# Mutating a minibinder against a DUF2958 protein

The target is a DUF2958 domain-containing protein from Hyphomicrobiales: MKIFTKEILDQLAANGAATRAAQNAGQREPDHVPVVKVFNPYGDATWLLTESDPAEPDRLYGLCDLGMGEPELGYVARSEMESVRVNIGGHGLPLERDLYWSTEEPLSVHTERARQARRIMS

The starting design is a minibinder of 66 residues: QTYSQRAFVALQWLRAEVRRRVRRERGESEEDADRRPSPEEERRIQERYDPIAREVLAAVRAEEAQ

Backbone model:
Amino acid sequence: MKIFTKEILDQLAANGAATRAAQNAGQREPDHVPVVKVFNPYGDATWLLTESDPAEPDRLYGLCDLGMGEPELGYVARSEMESVRVNIGGHGLPLERDLYWSTEEPLSVHTERARQARRIMS
Amino acid sequence: QTYSQRAFVALQWLRAEVRRRVRRERGESEEDADRRPSPEEERRIQERYDPIAREVLAAVRAEEAQ
Repeated sequence: MKIFTKEILDQLAANGAATRAAQNAGQREPDHVPVVKVFNPYGDATWLLTESDPAEPDRLYGLCDLGMGEPELGYVARSEMESVRVNIGGHGLPLERDLYWSTEEPLSVHTERARQARRIMS
Repeated sequence: QTYSQRAFVALQWLRAEVRRRVRRERGESEEDADRRPSPEEERRIQERYDPIAREVLAAVRAEEAQ
């Protein structure tokens, strides 16, 4: 199963381009709706991602929750996410995309909710 | 190349710590913690992250081999 489909990557890139344009114009950055939820099916780590950087497409941005009570906005490398293998009974299992997940709430709403709960609530 | 869960978590901690350090060096307040790094800040963050990430991976792998 792919974590990042072409459609997801295209939307992440479009969002990143919009953010870069706002930055270059000295305007407020858009508050994007998360495009994809990635998680560790055998642990508590979850990511809600909104953008890829047009200058460095491997750099993804979003709400990062490592399962340690400190969700925070930040960057993660797509290549690193795709490379993770969780050791279950001698088998290396990948992170997963939540196939049935969607949201209409912008990242700022998810972030504030997660900080109060000390975990992503989505 | 693949990463164990432990290595990946360590790398994510490193990214957060490097970002916080670069912000402190630039004199930014913690009230702006949600402000996204500028392209120049991100380049500085990446330049610091990459070599340290290699050291962190090496250390975690050495520990896992014991």

The site combines a hydrophobic patch on the target (W47, L66, V76, M81 and V84) with the tyrosines Y61 and Y75 and charged residues including E29, E51, R59 and E80. The binder meets it with an N-terminal loop, two helices and the loop between them.

All structures and mutational effects described here are computed predictions, not measurements. Each mutant is compared with the parent, the best design so far. Mutations always refer to the binder, and target residues are marked as such.

## F8Y

In the binder's first helix, F8 rests against target W47, V76, E80, M81 and V84. Adding a hydroxyl to the ring is predicted to be neutral, and the parent is kept. Y8 retains most of these contacts but loses target V76, while binder Q5 gains a backbone hydrogen bond to target R85. The patch appears to accommodate either ring.

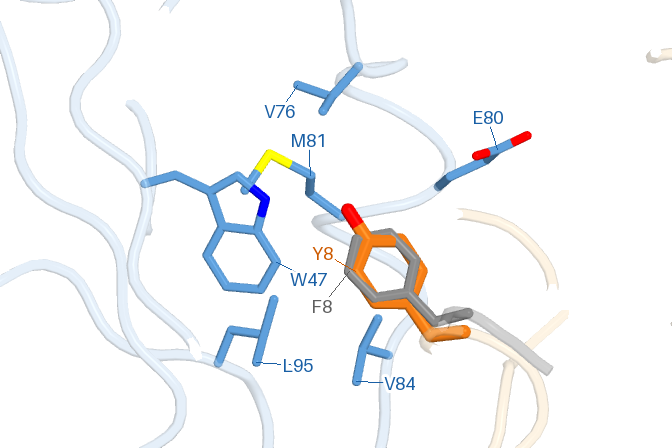
F8Y beside target W47, V76, M81 and V84, with the old side chain gray, the new one orange and target residues blue. Here and below, any dashes link polar atoms that lie close in one sampled model; the text goes by what most predictions agree on, which may be fewer bonds.

## Q12I/Q46Y

Q12 in the first helix lies against target L66 and V76, while Q46 in the second only grazes target R59. The modelled interface deteriorates, and the pair is discarded. The mutant cannot be placed reliably, so its contacts are unknown. A β-branched isoleucine may fit poorly where glutamine lay, but the tyrosine could also be responsible.

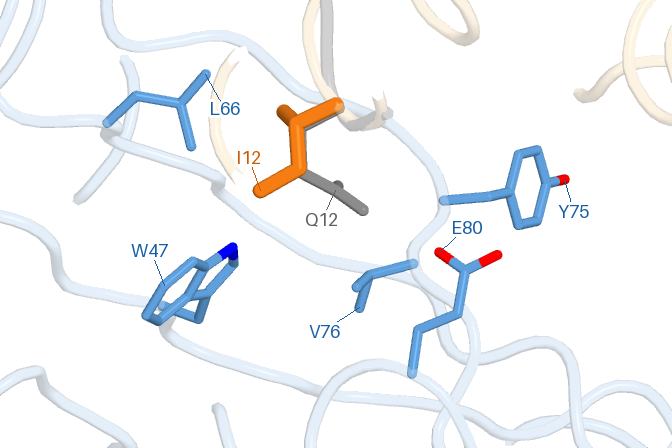
Q12I, laid onto the parent's pose, near target L66, Y75 and V76.

## S4F/Q46Y

S4 in the N-terminal loop and Q46 have only marginal contact with target R85 and R59, respectively. Making both aromatic is expected to hurt, so the parent stands. No dependable pose emerges. Q46Y is shared with the preceding mutant, which casts suspicion on it without isolating its effect.

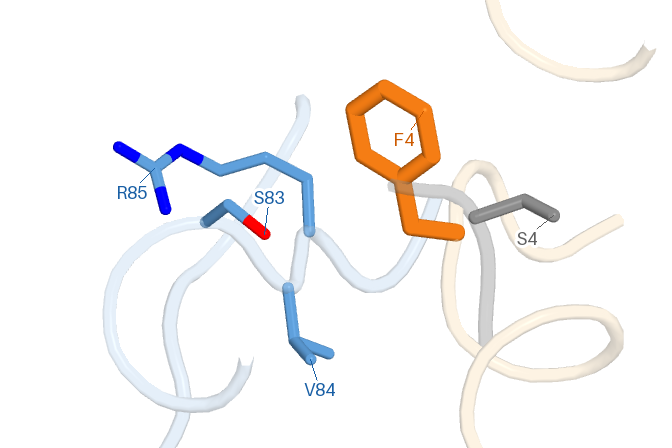
S4F beside target S83, V84 and R85.

## Q12K/R15P

Q12 contacts target L66 and V76. One helical turn later, R15 lies against target Y75 and forms a salt bridge with target E80. This pair is predicted to be deleterious and is dropped. The binding geometry is uncertain, but proline cannot form the salt bridge and probably disturbs the helix, while lysine would bring a charge toward hydrophobic residues.

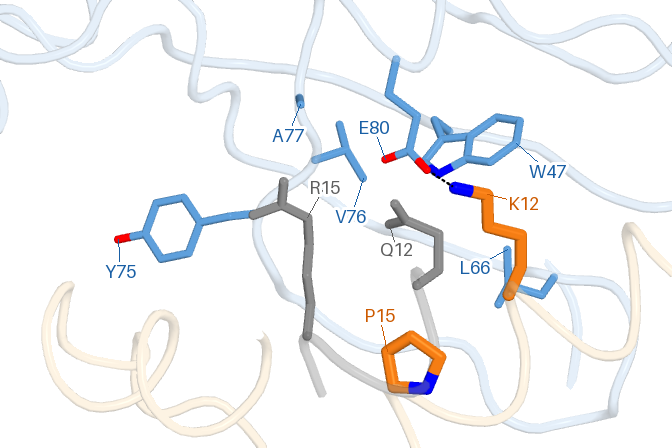
Q12K/R15P with target L66, Y75, V76 and E80.

## F8I/Q12V

F8 and Q12 share the hydrophobic patch, and both touch target V76. With β-branched residues in their places, the modelled interface deteriorates, and neither is retained. There is no trustworthy pose to inspect. Although hydrophobic, these shorter side chains may lack the reach and shape to cover the same surface.

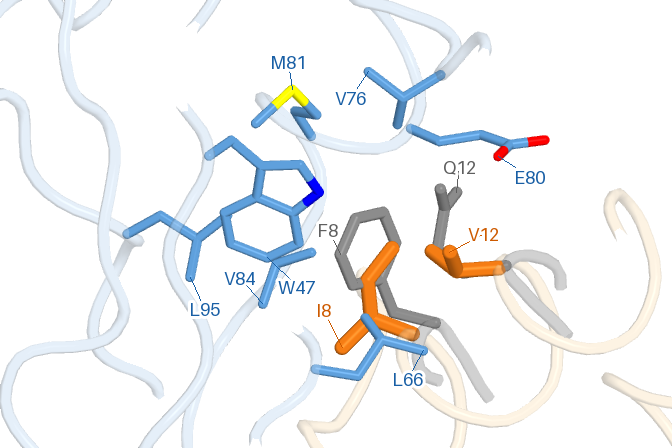
F8I/Q12V with target W47, L66, V76, M81 and V84.

## T2V

T2, in the N-terminal loop, leans on target R85. Replacing its hydroxyl with a methyl leaves the modelled interface essentially unchanged, and the parent stays. V2 makes the same contact, suggesting that the hydroxyl contributes little here.

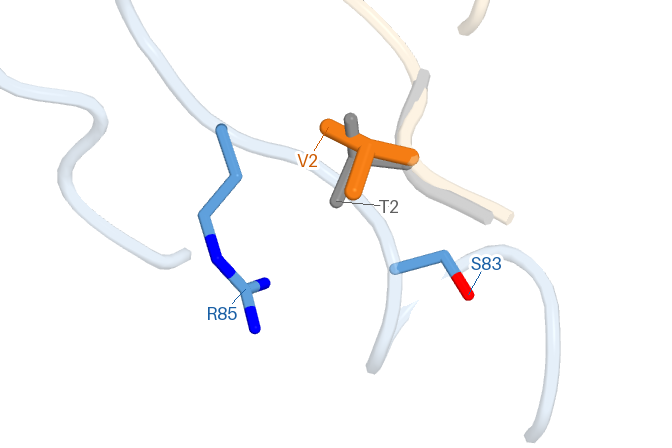
T2V beside target S83 and R85.

## S4N/R15V

S4 brushes target R85, whereas R15 engages target Y75 and E80. Together the mutations are expected to hurt, and they are set aside. The mutant's placement is unresolved. Valine, like proline before it, cannot pair with target E80, so loss of that salt bridge is a plausible common cause, though both mutants carry a second change.

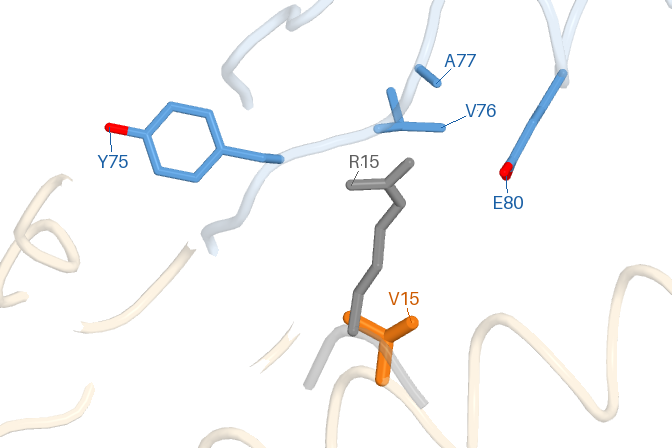
R15V near target Y75, V76, A77 and E80.

## V9L/Q12P

In the first helix, V9 skims target L66 and M68, and Q12 sits against target L66 and V76. The predicted effect is deleterious, leaving the parent in place. No reliable contacts can be assigned. Proline is the likelier culprit, since it lacks the amide hydrogen needed for regular helical hydrogen bonding.

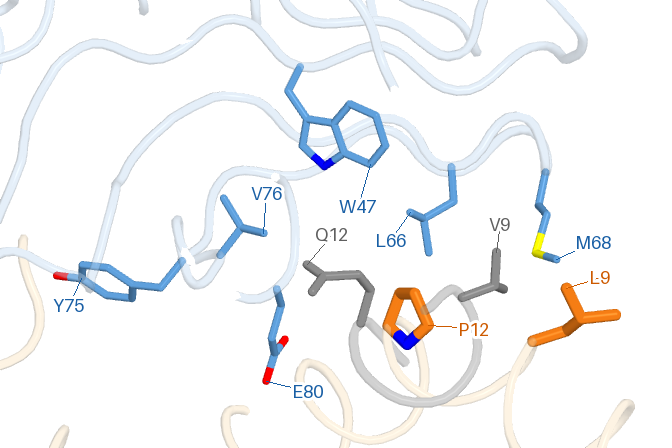
V9L/Q12P, laid onto the parent's pose, near target L66, M68 and V76.

## R15E/R36E

R15 pairs with target E80. R36, in the connecting loop, forms salt bridges with target E29 and E51 and touches target T19, Y61 and Y75. When both charges are reversed, the modelled interface deteriorates sharply, and the mutant is rejected. It has no well-defined pose. Each new glutamate would face acidic target residues, probably turning attraction into repulsion.

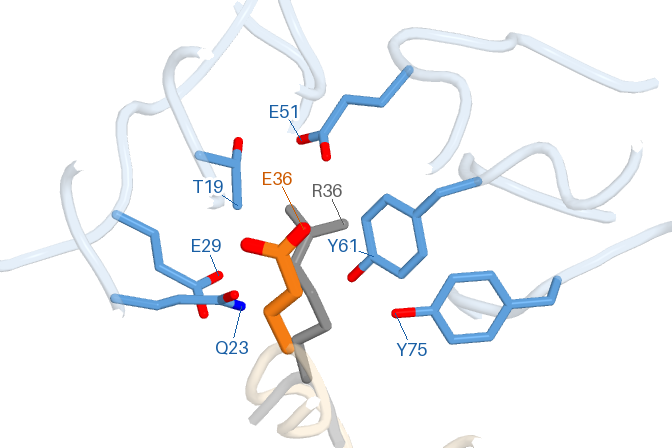
R36E, laid onto the parent's pose, near target E29, E51, Y61 and Y75.

## Q5D/A16G

Q5, at the start of the first helix, hydrogen-bonds to target N40, and A16 scarcely reaches target E72. The modelled interface improves greatly, and this mutant becomes the parent.

D5 now rests against target V86, while G16 remains at the margin of the site. Binder Y3 loses its packing against target S83, and binder Y49 its hydrogen bond to target E80. These contacts do not explain so large a gain. Aspartate often stabilizes a helix's N-terminal end, and glycine might allow a closer approach, but neither mutation can be credited alone.

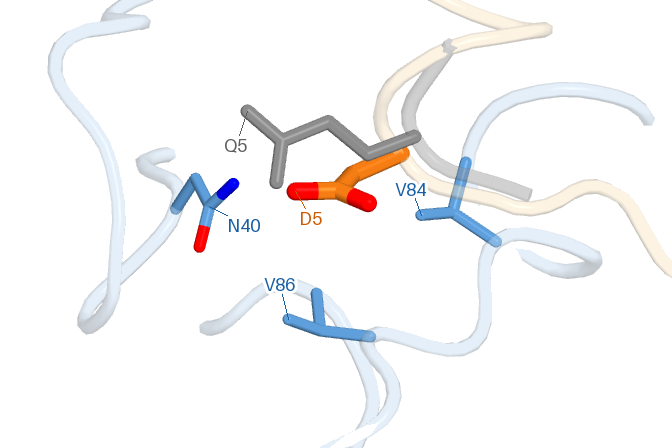
Q5D beside target N40, V84 and V86.

## P37Y/E42S

P37 in the connecting loop touches target Y75. E42 in the second helix touches the same tyrosine and forms a salt bridge with target R59. The pair is predicted to be beneficial and joins Q5D/A16G in the parent.

Y37 lies against target R59 and Y75, and its backbone hydrogen-bonds to target R20, Q23 and Y75. S42 hydrogen-bonds to target D53 and R59. Elsewhere, binder L11 gains contact with target E80, although binder D34 loses a salt bridge to target R115. Removing proline may let the loop settle against the target, with the small serine making room for the tyrosine.

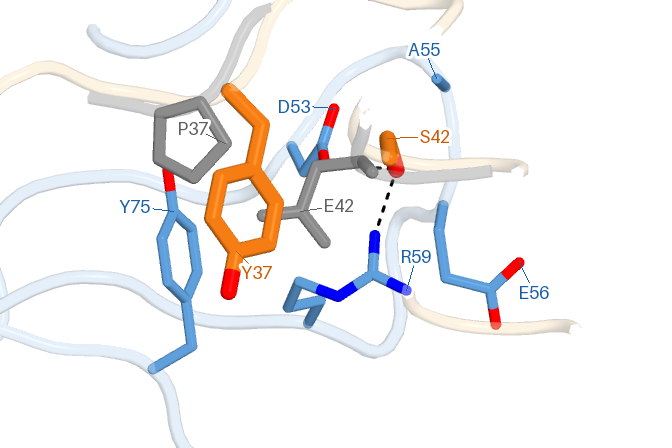
P37Y/E42S, with the old binder laid onto the new pose, near target D53, R59 and Y75.

## Q12P/Y37P

In this parent, Q12 touches target L66 and V76 and hydrogen-bonds to the backbone of target Y75. Y37 engages target R20, Q23, R59 and Y75. Proline at both positions is expected to hurt severely, so neither is adopted. The complex is too uncertain to read, but one proline probably distorts the helix while the other undoes the loop's recent contacts.

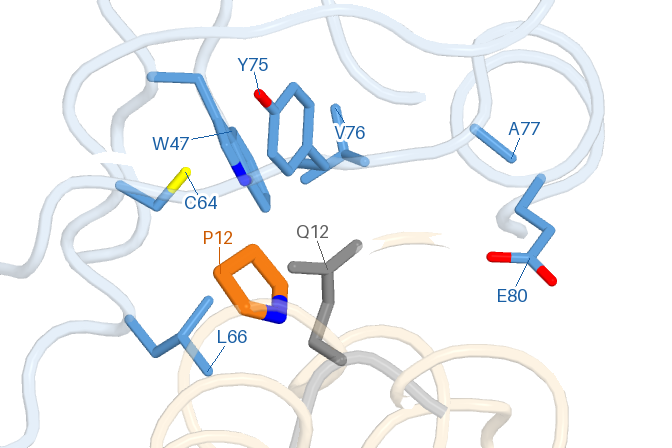
Q12P near target L66, Y75 and V76.

## Q12M/D34Q

Q12 combines packing with its hydrogen bond to target Y75. D34, in the connecting loop, touches target L73 and hydrogen-bonds through its backbone to target Y61. The mutations are predicted to be strongly deleterious and are not kept.

Q34 preserves the aspartate's contacts, and M12 lies against target C64, L66 and V76. However, the bond from position 12 to target Y75 disappears, as does that from binder Y37 to target Q23. Extra hydrophobic contact may be a poor substitute for glutamine's amide, though losing the charge at position 34 could also matter.

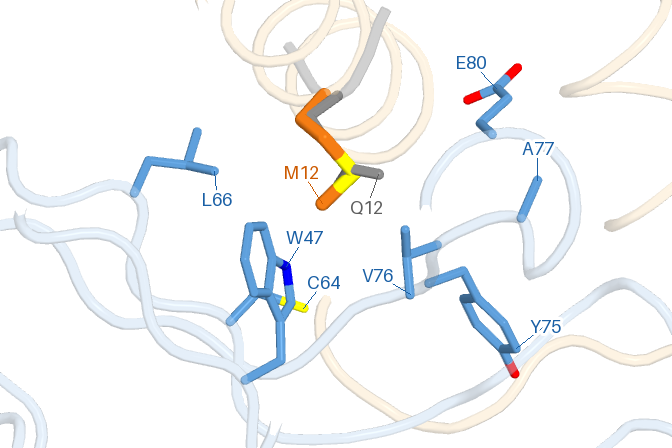
Q12M with target C64, L66, Y75 and V76.

## R35A

R35 sits in the connecting loop and makes only glancing contact with target E29. On trimming it to alanine, the modelled interface deteriorates greatly, so arginine stays. A35 just brushes target Y75, while binder L11 and R15 lose their packing against target E80 and A77, respectively.

The direct contacts of R35 do not account for this result. It may support the loop's shape or supply favorable charge near an acidic surface. A residue with little contact is therefore not necessarily dispensable.

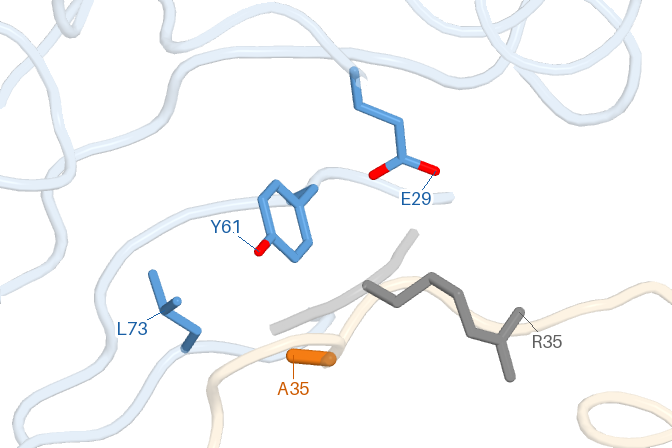
R35A near target E29, Y61 and L73.

## W13L

W13 in the first helix touches target M68 in the starting design but has no consistent target partner in the current parent. Leucine is expected to help, and it is carried forward. L13 settles against target L66, and binder R36 gains a hydrogen bond to target T19. The smaller, helix-favoring side chain probably suits this edge of the hydrophobic patch better than the bulky indole.

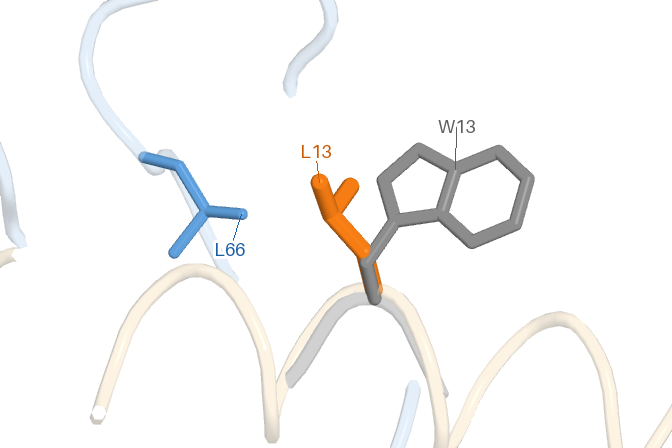
W13L beside target L66.

## R26A/Y37P

R26, late in the first helix, makes no persistent contact with the target, whereas Y37 engages target R20, Q23, R59 and Y75. The modelled interface deteriorates, and the parent is retained. P37 still touches target Y75 but lacks the backbone hydrogen bonds and the packing against target R59. Binder A33 also loses its backbone bond to target Y61. These losses point to the proline, although an indirect effect of R26A cannot be excluded.

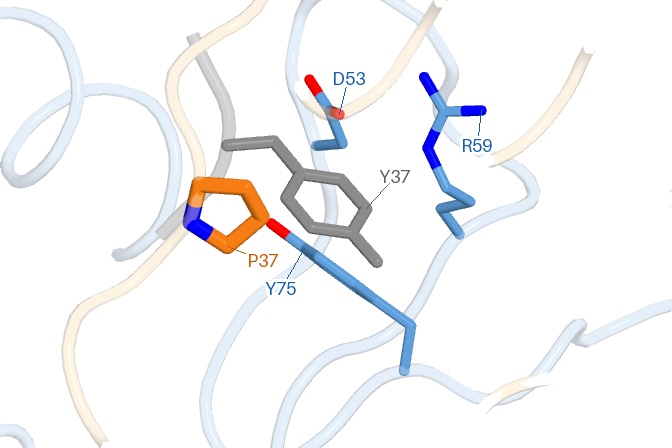
Y37P near target D53, R59 and Y75.

## S4E/F8V

S4 lies just within reach of target R85, and F8 covers target W47, V76, M81 and V84. This combination is expected to hurt badly and is discarded. No credible pose is obtained. Valine is probably too small to replace the ring, and any attraction between E4 and target R85 appears insufficient to compensate.

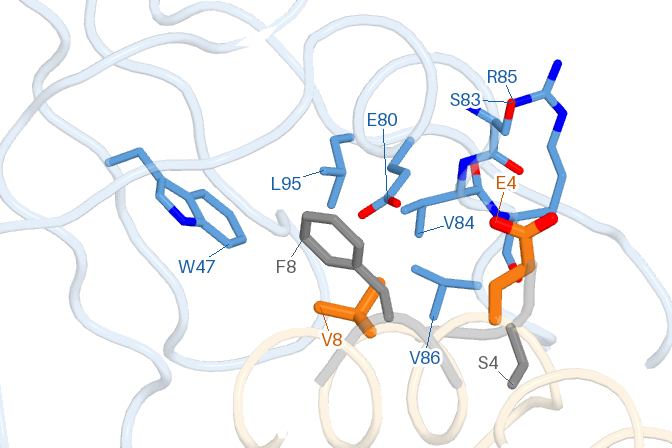
S4E/F8V, laid onto the parent's pose, near target W47, V84 and R85.

## S4Y/F8H

Here tyrosine replaces S4 beside target R85, and histidine replaces F8 on the hydrophobic patch. The prediction is strongly deleterious, and the parent is unchanged. The mutant's position on the target is uncertain. Histidine is aromatic, but it is smaller and more polar than phenylalanine, which may explain the contrast with F8Y. Bulk at position 4 may also contribute.

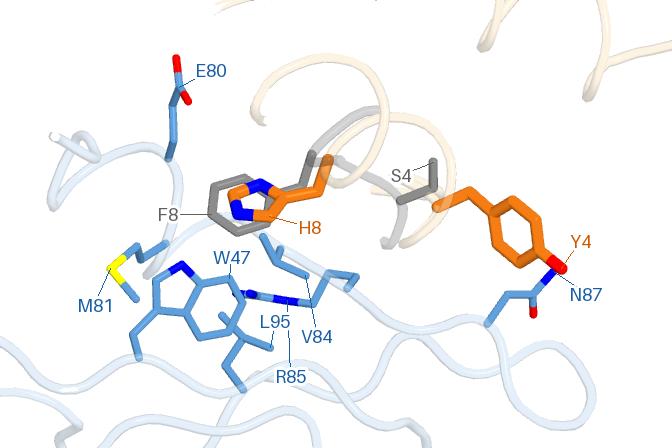
S4Y/F8H with target W47, M81, V84 and R85.

## F8N/Q12W

F8 and Q12 both contact target V76, and Q12 also bonds to the backbone of target Y75. With asparagine and tryptophan in their places, the modelled interface deteriorates severely, and the pair is rejected. New contacts cannot be established. Asparagine would leave much of the hydrophobic patch uncovered, while tryptophan may be too large for the space glutamine occupies.

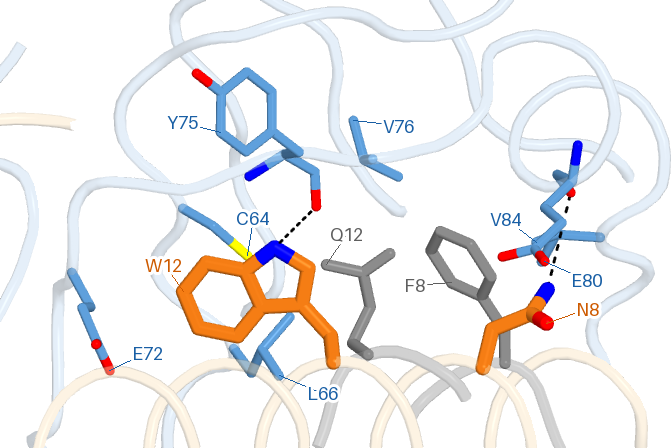
F8N/Q12W with target L66, Y75, V76 and V84.

## The final design and what the target favors

The best design carries Q5D/W13L/A16G/P37Y/E42S: QTYSDRAFVALQLLRGEVRRRVRRERGESEEDADRRYSPEESRRIQERYDPIAREVLAAVRAEEAQ

Its interface is confidently predicted and, as modelled, greatly improved over that of the starting design.

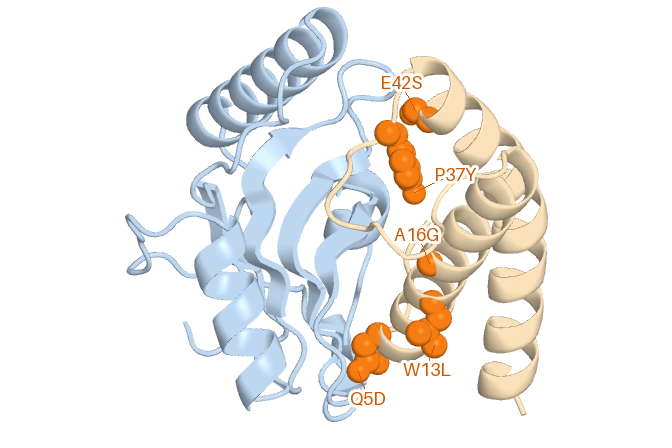
The final complex, with the target pale blue, the binder pale orange and the side chains changed by Q5D/W13L/A16G/P37Y/E42S as orange spheres.

In the binder's first helix, the predictions favor phenylalanine or tyrosine at position 8, against target W47, M81 and V84. At position 12 they favor glutamine, which both packs and hydrogen-bonds to the backbone of target Y75. Leucine at 13 suits target L66, and arginine at 15 complements target E80. D5 and G16 are favored as a pair, for uncertain reasons. Ahead of the helix, Y3 makes backbone hydrogen bonds with target S83 and R85, and position 2 accepts threonine or valine.

In the connecting loop and second helix, the predictions favor R36 facing target E29 and E51, R35 despite its sparse contact, and Y37 together with S42 around target R59.

They disfavor proline at 12, 15 or 37, acidic residues at 15 and 36, smaller side chains at 8, and tyrosine at 46. Every mutant altered at position 4 or 12 also fares worse. These warnings all come from double mutants, so they apply most firmly to the combinations examined.